# Shaping an antibody Fv against a DUF5659 domain

The starting design is an antibody Fv, made of a VH and a VL chain, set against a bacterial DUF5659 domain-containing protein. All structures and binding outcomes here are computed predictions, not measurements. Residues are numbered sequentially along each chain, not by an antibody scheme.

Target: MNSSDNVQRNYETTDLTLASFLRCRDLQIADIKRQNGRTVFVFGDSPQLRQAVIDYANDAEVCVRSFCATMRDLKAITR

Starting design: VH: QVQLQQSGPELVRPGASVKISCKASGYTFTIGLMNWVKQRPGQGLEWIGWILPLDGYIKYNEKFKGKATLTVDKSSSTAFMQLSSLTSEDSAVYFCATSRYYGLDYWGQGTTVTVSS VL: DIVMTQAAFSNPVTLGTSASISCRSSKSLNSSNGNTNLYWYLQRPGQSPQLLIYRVSNRFSGVPDRFSGSGSGTDFALRISRVEAEDVGVYYCGQSLDNVFTFGTGTKLELK

The predicted pose of the binder on its target:
């Protein structure tokens, strides 16, 4: 029941702030899709992504200007 | 301001299961990790695991895999821990505690679980 | 697994004097990002633990400056200057390397 389902493992989020943080950690967006009226940011699942999400939850620091610019860029893409 | 309010004491039979709750307030529940810690009478602290409310990801202490099951309900800002197949070794006080940047910074009041035959 | 070792008791202390509590880890707590996630907690009788020190030497909010932490690698210490009656309890060190939390065995601080 496992490996035969060969769907690429992905991490999905509708949280623009989280997605922007992941981009600031140089994690690339694999896809952007629409689901139930919400924009969904898709990242490849990896140990680096999992650690970045844990860091985000632990109130990690980020360069403010870079974060804001990234968030603006992502918001523009979802328009 | 951050407050963790745990459910009340439990008296249970061997072999049963128990589910205890930890209601969080005073912060955004999806920020940080929710940890669970065991303390047997007169003993030290044992970390059970954490759950990340943001996406439900769980890290267990290997000793507690199969014993503890961690869940969250984001809509009520509540974390849960279920203990299964209870034995006298499970009699303890169980704490929930947040960890954000500073380690285990805010703790619940503890829930006493007593397993008696 | 990382084992955190503490002596079960500190030397008994007189009020107003200093106490020191040691903690040793079985493995270096230095992480690749330069952080050393070593923490100190106090559990007073009948209470939940409370955070005192994070990342070796930083006092958590509201913690008096008579508490100080030091150490690196595998050897750490908590120093309490001018011990007060409210400082009685069990002191635990803790670590969080690799997202796994481990507590020391606890050191009971007693007054003479």

The Fv sits mainly on a target helix that includes R50 through N58. In and around CDR-H2, VH W50 rests on target I54, VH L54 on Y56 and VH Y57 on R50. VH D55 forms a salt bridge with R50 and a hydrogen bond with Y11, on a target strand. In CDR-H1, VH G32 makes a backbone-to-backbone hydrogen bond with target A57. In CDR-L3, VL N99 hydrogen-bonds to target Q51 and lies against I54.

Each variant is compared with the baseline, the best design up to that point.

## CDR-H1 and CDR-H2 along the helix

The first variant combines VH I31→W, G32→F and L54→A, and it scores far below the baseline. Originally, VH I31 grazes target A57, G32 bonds to its backbone and L54 packs against Y56. The variant has no reliable predicted pose. Two new aromatic rings may crowd the helix while alanine gives up packing, but these effects cannot be separated.

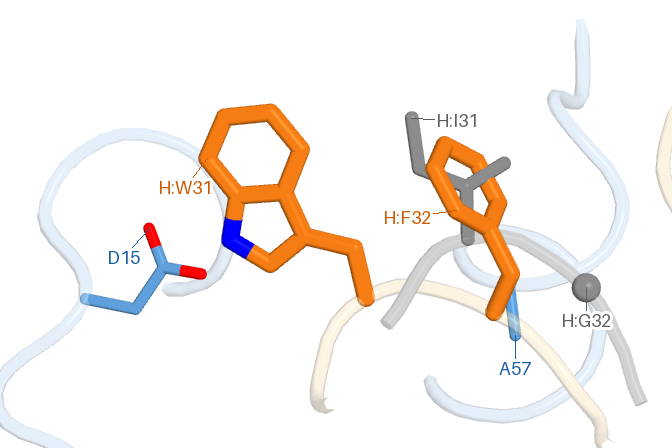
VH I31→W and G32→F near target D15 and A57, with old side chains gray, new ones orange and target residues blue. Throughout, dashed lines are the polar contacts of just the one model drawn; only those that persist from model to model count as bonds in the text.

With VH L33→A, L52→I, L54→F and R100→K, the design lands far below the baseline. Only VH L54 has a substantial contact to lose, with target Y56. VH L33 and R100 brush target N58, and L52 brushes R50, V53 and A57. The replacements are chemically modest, yet no dependable pose emerges, and the contacts do not say why.

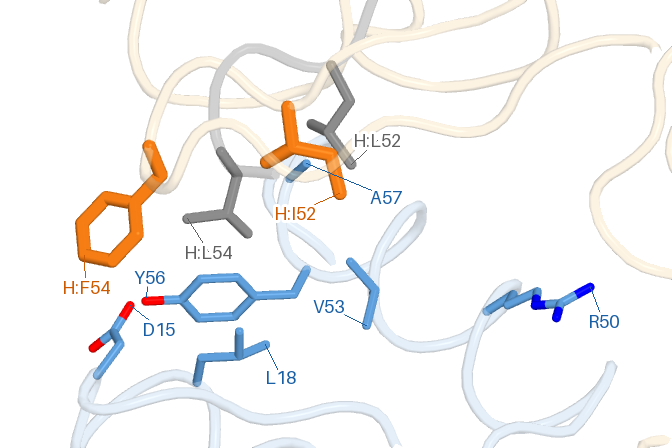
VH L54→F and L52→I near target R50, V53, Y56 and A57.

VH Y57→R paired with S99→N also scores far below. The tyrosine ring lies against target R50, whereas the serine only skims N58. Arginine would put a positive charge beside R50, so repulsion is plausible, although the variant's placement is too uncertain to show it.

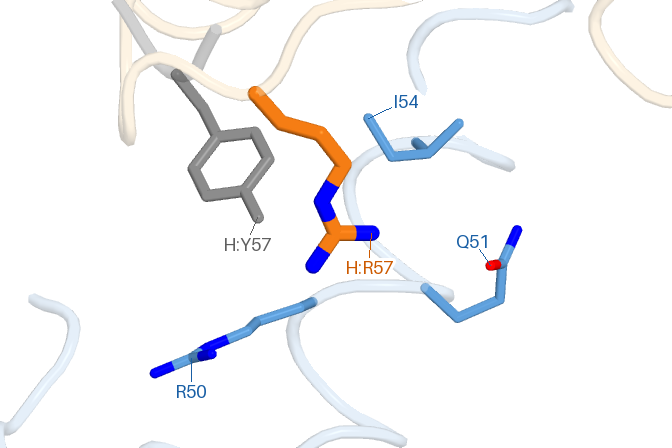
VH Y57→R near target R50, Q51 and I54.

Next come VH D55→S and S99→T, which fall far below the baseline. Serine is neutral and shorter than aspartate, so it cannot keep the salt bridge to target R50 and may not reach Y11. Threonine adds a branch near target N58. Without a trustworthy pose, either could be responsible.

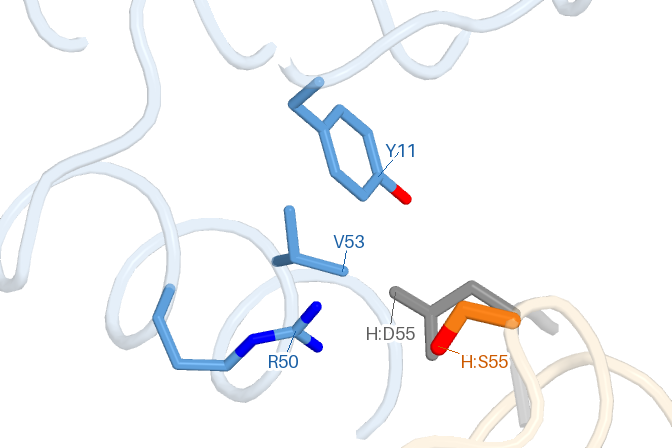
VH D55→S near target Y11, R50 and V53, with the variant laid onto the earlier design's pose.

For VH D55→E with S99→D, the score is again far below the baseline. Glutamate keeps the charge that pairs with target R50 but carries it one carbon farther out, and the new aspartate adds a charge near target N58. The pose is unresolved. Keeping an acid at VH 55 is not enough in this combination.

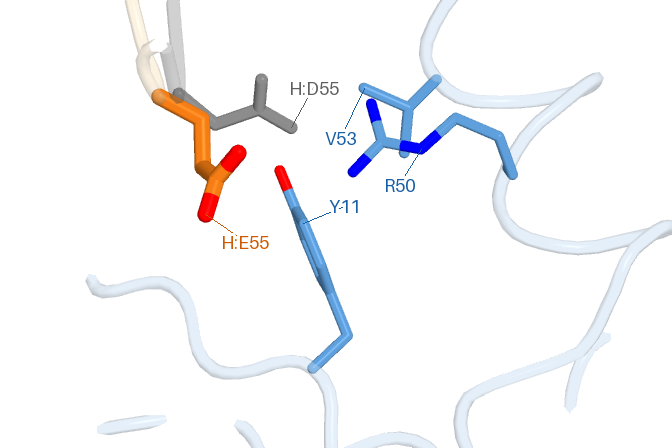
VH D55→E near target Y11, R50 and V53, with the variant laid onto the earlier design's pose.

## The helix, its flanking loop and the Y11 strand

VH I31→V together with Y101→H scores above the baseline, and both are carried forward. Valine grazes target A57 just as isoleucine does. In CDR-H3, the tyrosine only skims target N58, but histidine packs against D59 in the loop after the helix. A smaller polar ring may suit that acidic spot, though the two replacements share the result.

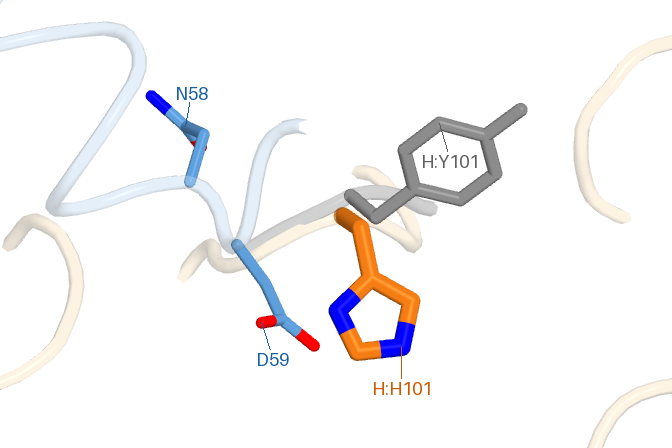
VH Y101→H near target N58 and D59.

A variant with VH G32→K, D55→H and Y57→W comes in above the baseline and takes its place. Lysine loses glycine's backbone bond to target A57. Histidine gives up the salt bridge to R50 but keeps the hydrogen bond and packing with Y11. Tryptophan extends the tyrosine's contact with R50 to cover Y11, V53 and I54 too.

In CDR-H3, VH S99 gains a hydrogen bond to target N58, and VH R100 gains packing and a salt bridge with D59. The broad indole surface and these additions plausibly outweigh the lost bonds, neither of which is indispensable here.

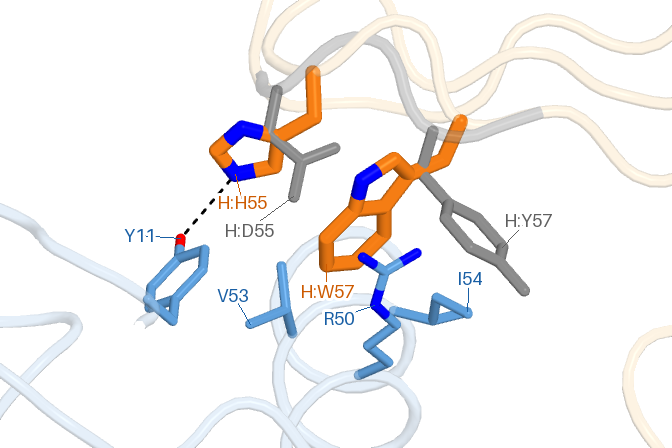
VH D55→H and Y57→W near target Y11, R50, V53 and I54.

Introducing VH L52→G, S99→D and Y102→F sends the score far below the baseline. In the baseline, VH Y102 hydrogen-bonds to target Q51 and D55 and packs on I54, D55 and N58. Phenylalanine lacks its hydroxyl. Aspartate alters the partner of target N58, and glycine removes a side chain near V53 and A57. No credible pose is available to apportion the loss.

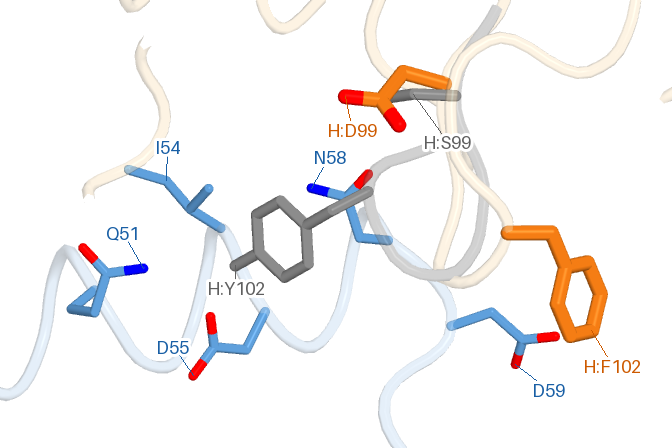
VH Y102→F and S99→D near target Q51, I54, D55, N58 and D59, with the variant laid onto the earlier design's pose.

The combination of VH V31→K, H101→N and Y102→Q scores below the baseline. Lysine gains a salt bridge to target D15, and VH L33 picks up packing on N58. Asparagine preserves histidine's backbone bond with target N58 and its hold on D59. Glutamine, however, keeps none of the tyrosine's contacts, making it the likeliest cause of the drop.

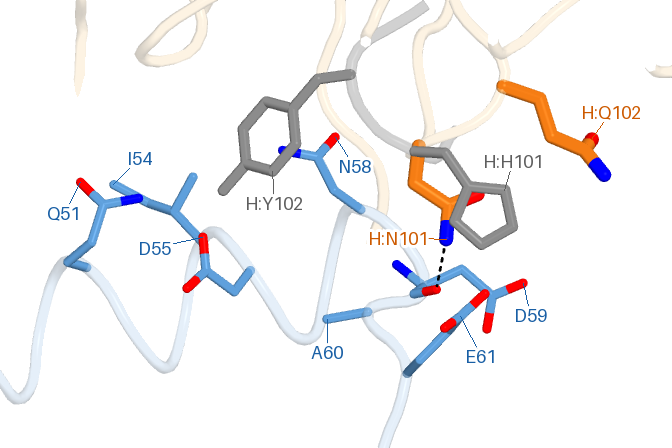
VH H101→N and Y102→Q near target Q51, I54, D55, N58 and D59.

## Around target I54 and the VL loops

VH L52→H and VL F101→L lift the score above the baseline, and both stay. The leucine at VH 52 only brushes target V53 and A57, while histidine packs on I54. VH L33 also reaches I54, and VH Y102 gains a backbone hydrogen bond to N58. Neither residue at VL 101 makes steady target contact, so any contribution from it is probably indirect.

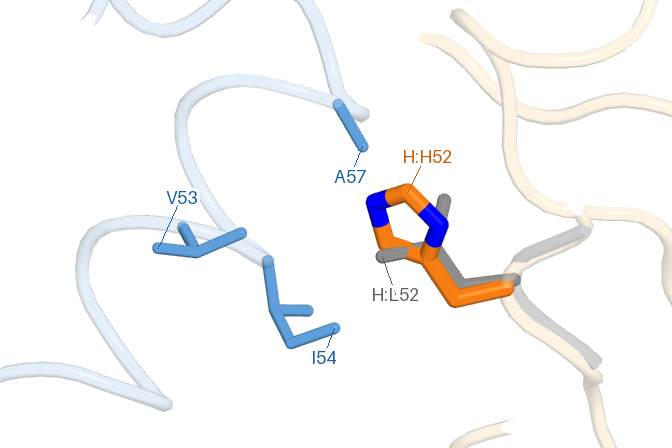
VH L52→H near target V53, I54 and A57.

With VH K32→H, VH Y102→F and VL R55→G, the result is far below the baseline. Histidine gains a hydrogen bond to the backbone of target A57. Phenylalanine still packs on I54 and N58 but loses the bonds to Q51 and D55, which suggests that the hydroxyl matters. Glycine also removes a salt bridge from CDR-L2 to target E61. Meanwhile VH L33 and H52 leave I54 and VH H101 stops packing on D59, so the loss has several possible sources.

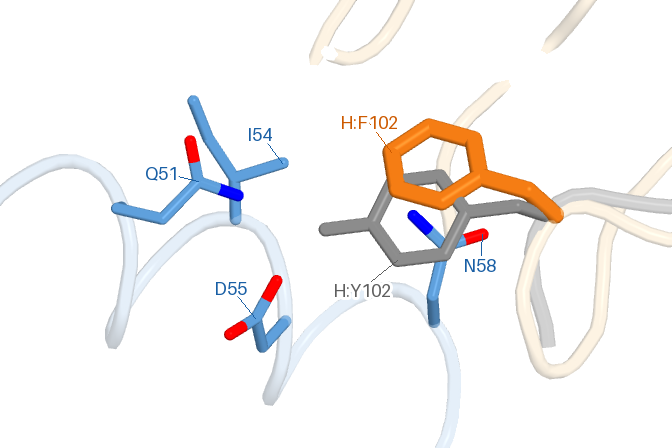
VH Y102→F near target Q51, I54, D55 and N58.

Far below the baseline is also where VH L33→P with H55→N scores. The leucine packs on target I54 and A57, and the histidine both bonds to and rests on Y11. Proline constrains the backbone and lacks an amide hydrogen, while asparagine offers no ring to Y11. Either could explain why the variant finds no convincing pose.

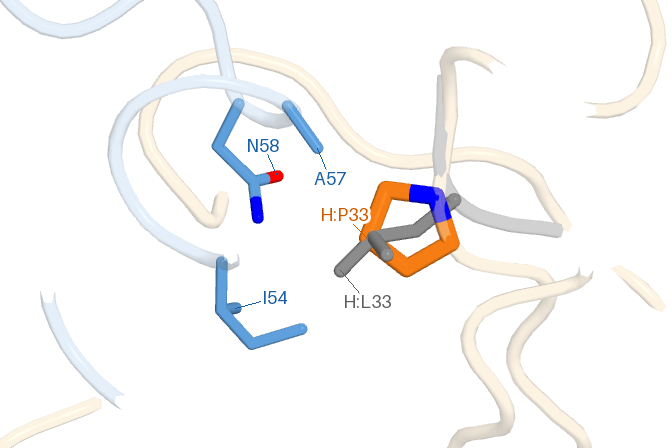
VH L33→P near target I54, A57 and N58.

Pairing VH H101→K with VL N99→Y gives a score below the baseline. Lysine keeps the hydrogen bonds to the backbone of target N58 and D59 but trades packing on D59 for a salt bridge to E61. Tyrosine merely packs against target Q51, where asparagine makes a hydrogen bond. The added charge pair apparently does not repay these losses.

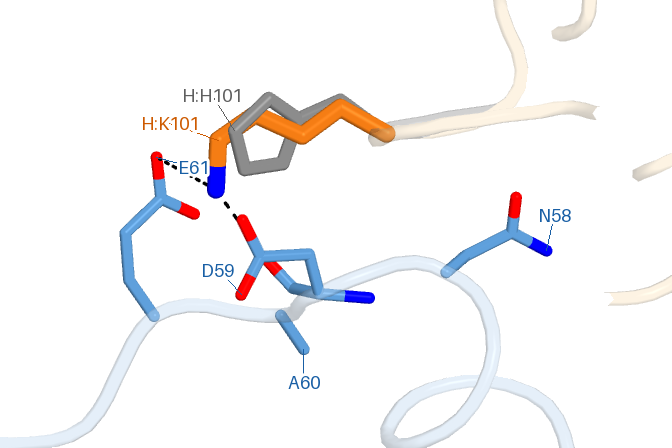
VH H101→K near target N58, D59, A60 and E61.

## CDR-H3 and the packing around it

The variant carrying VH L33→K, S99→N and R100→D plus VL R55→L scores far below the baseline. Lysine replaces a leucine that sits on nonpolar target I54 and A57, and asparagine changes the hydrogen-bond partner of N58. The arginines' salt bridges to target D59 and E61 can no longer form, and an acid now takes the position facing D59. Charge mismatch is a reasonable guess, but no firm pose supports it.

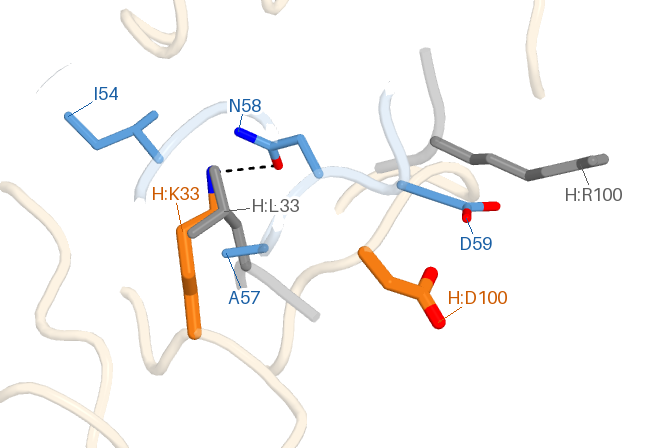
VH L33→K and R100→D near target I54, A57, N58 and D59.

VH W50→F, R100→F and Y102→M together drop far below the baseline. VH F50 still packs on target I54, but F100 has only glancing contacts in place of the D59 salt bridge. Methionine holds on to target N58 while losing Q51, I54 and D55. VH L33, H52 and W57 also lose I54, so the packing around that residue appears to loosen as a whole.

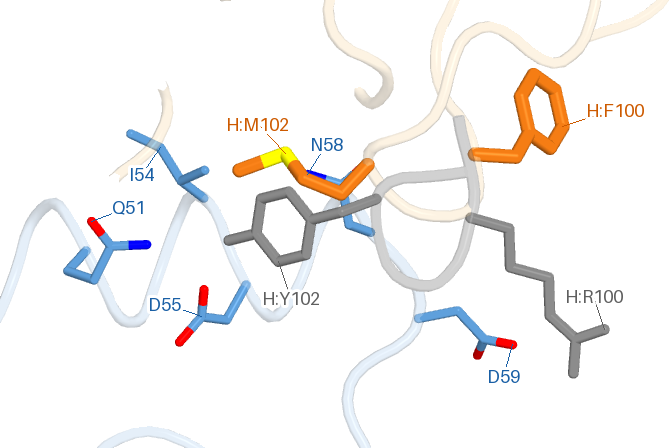
VH Y102→M and R100→F near target Q51, I54, D55, N58 and D59.

Restoring two starting residues, through VH H52→L and W57→Y, scores far below the baseline. Leucine packs on target A57 instead of I54. Tyrosine keeps R50, V53 and I54 but misses Y11. VH L33 shifts from I54 and A57 to N58, and VH H55 gains V53. The result supports H52 and W57 as a pair, perhaps because tryptophan spans strand and helix.

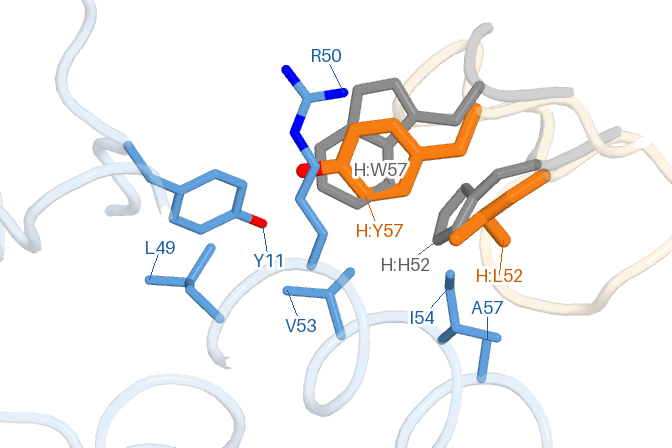
VH W57→Y and H52→L near target Y11, R50, V53, I54 and A57.

Combining VH S99→V and D105→A with VL N37→S and R55→N scores above the baseline, and all four are kept. Valine packs on target N58 in place of serine's hydrogen bond. VH 105 and VL 37 have no steady target contact before or after, and VL N55 gives up the E61 salt bridge.

VH L33 gains a backbone-to-backbone bond with target A57 and packing on N58, though it and VH H52 leave I54. VH H101 exchanges its backbone bond with N58 for one to D59. A closer fit at the helix end may explain the gain, but no single replacement can be credited.

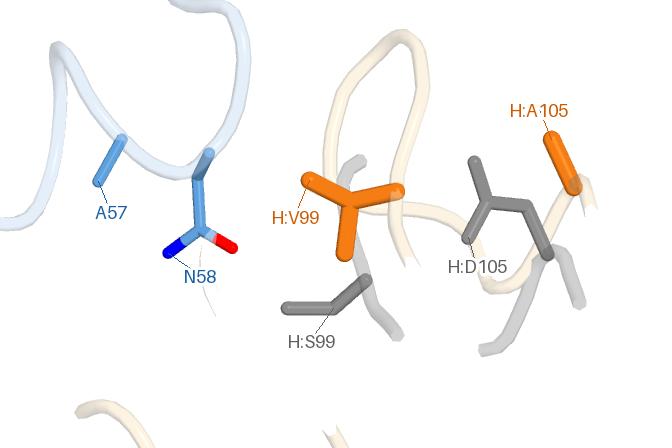
VH S99→V and D105→A near target A57 and N58.

## What this target wants from a binder

That variant is the best overall. It scores far above the starting design, and its interface is predicted with confidence.

Final design: VH: QVQLQQSGPELVRPGASVKISCKASGYTFTVKLMNWVKQRPGQGLEWIGWIHPLHGWIKYNEKFKGKATLTVDKSSSTAFMQLSSLTSEDSAVYFCATVRHYGLAYWGQGTTVTVSS VL: DIVMTQAAFSNPVTLGTSASISCRSSKSLNSSNGNTSLYWYLQRPGQSPQLLIYNVSNRFSGVPDRFSGSGSGTDFALRISRVEAEDVGVYYCGQSLDNVLTFGTGTKLELK

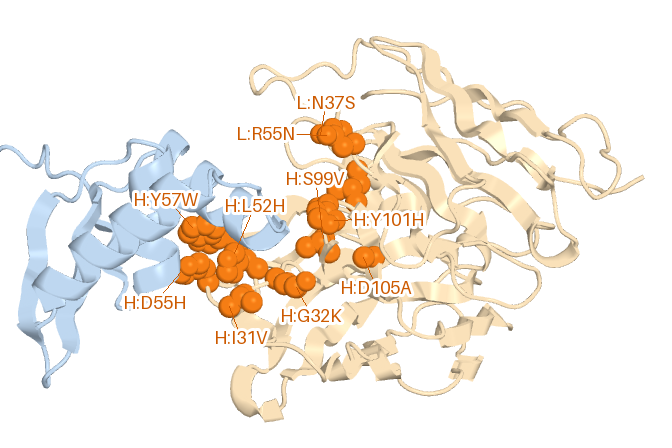
The final complex, with the target pale blue, the binder pale orange and side chains that differ from the start as orange spheres.

The predictions favor aromatic cover over the helix and the neighboring strand: VH W50 on target I54, VH W57 across Y11, R50, V53 and I54, and VH H55 as a hydrogen-bonding ring against Y11. At the helix end, they favor aliphatic side chains, with VH L33 on target A57 and N58 and VH V99 on N58.

The favored polar contacts are VH R100's salt bridge and VH H101's backbone bond to target D59, along with VL N99's hydrogen bond to Q51. VH 102 appears to need tyrosine, which packs on target D55, N58 and A60 while hydrogen-bonding to D55 and the N58 backbone. Every variant that replaces it scores lower.

The predictions argue against acids at VH 99 or 100, proline or lysine at VH 33, arginine at VH 57, and undoing VH H52 and W57 together. They also discourage chasing salt bridges: variants that add one to target D15 or E61 score lower, while the best design does without those to R50 and E61. Since every variant changes several residues, these preferences rest on combinations rather than isolated replacements.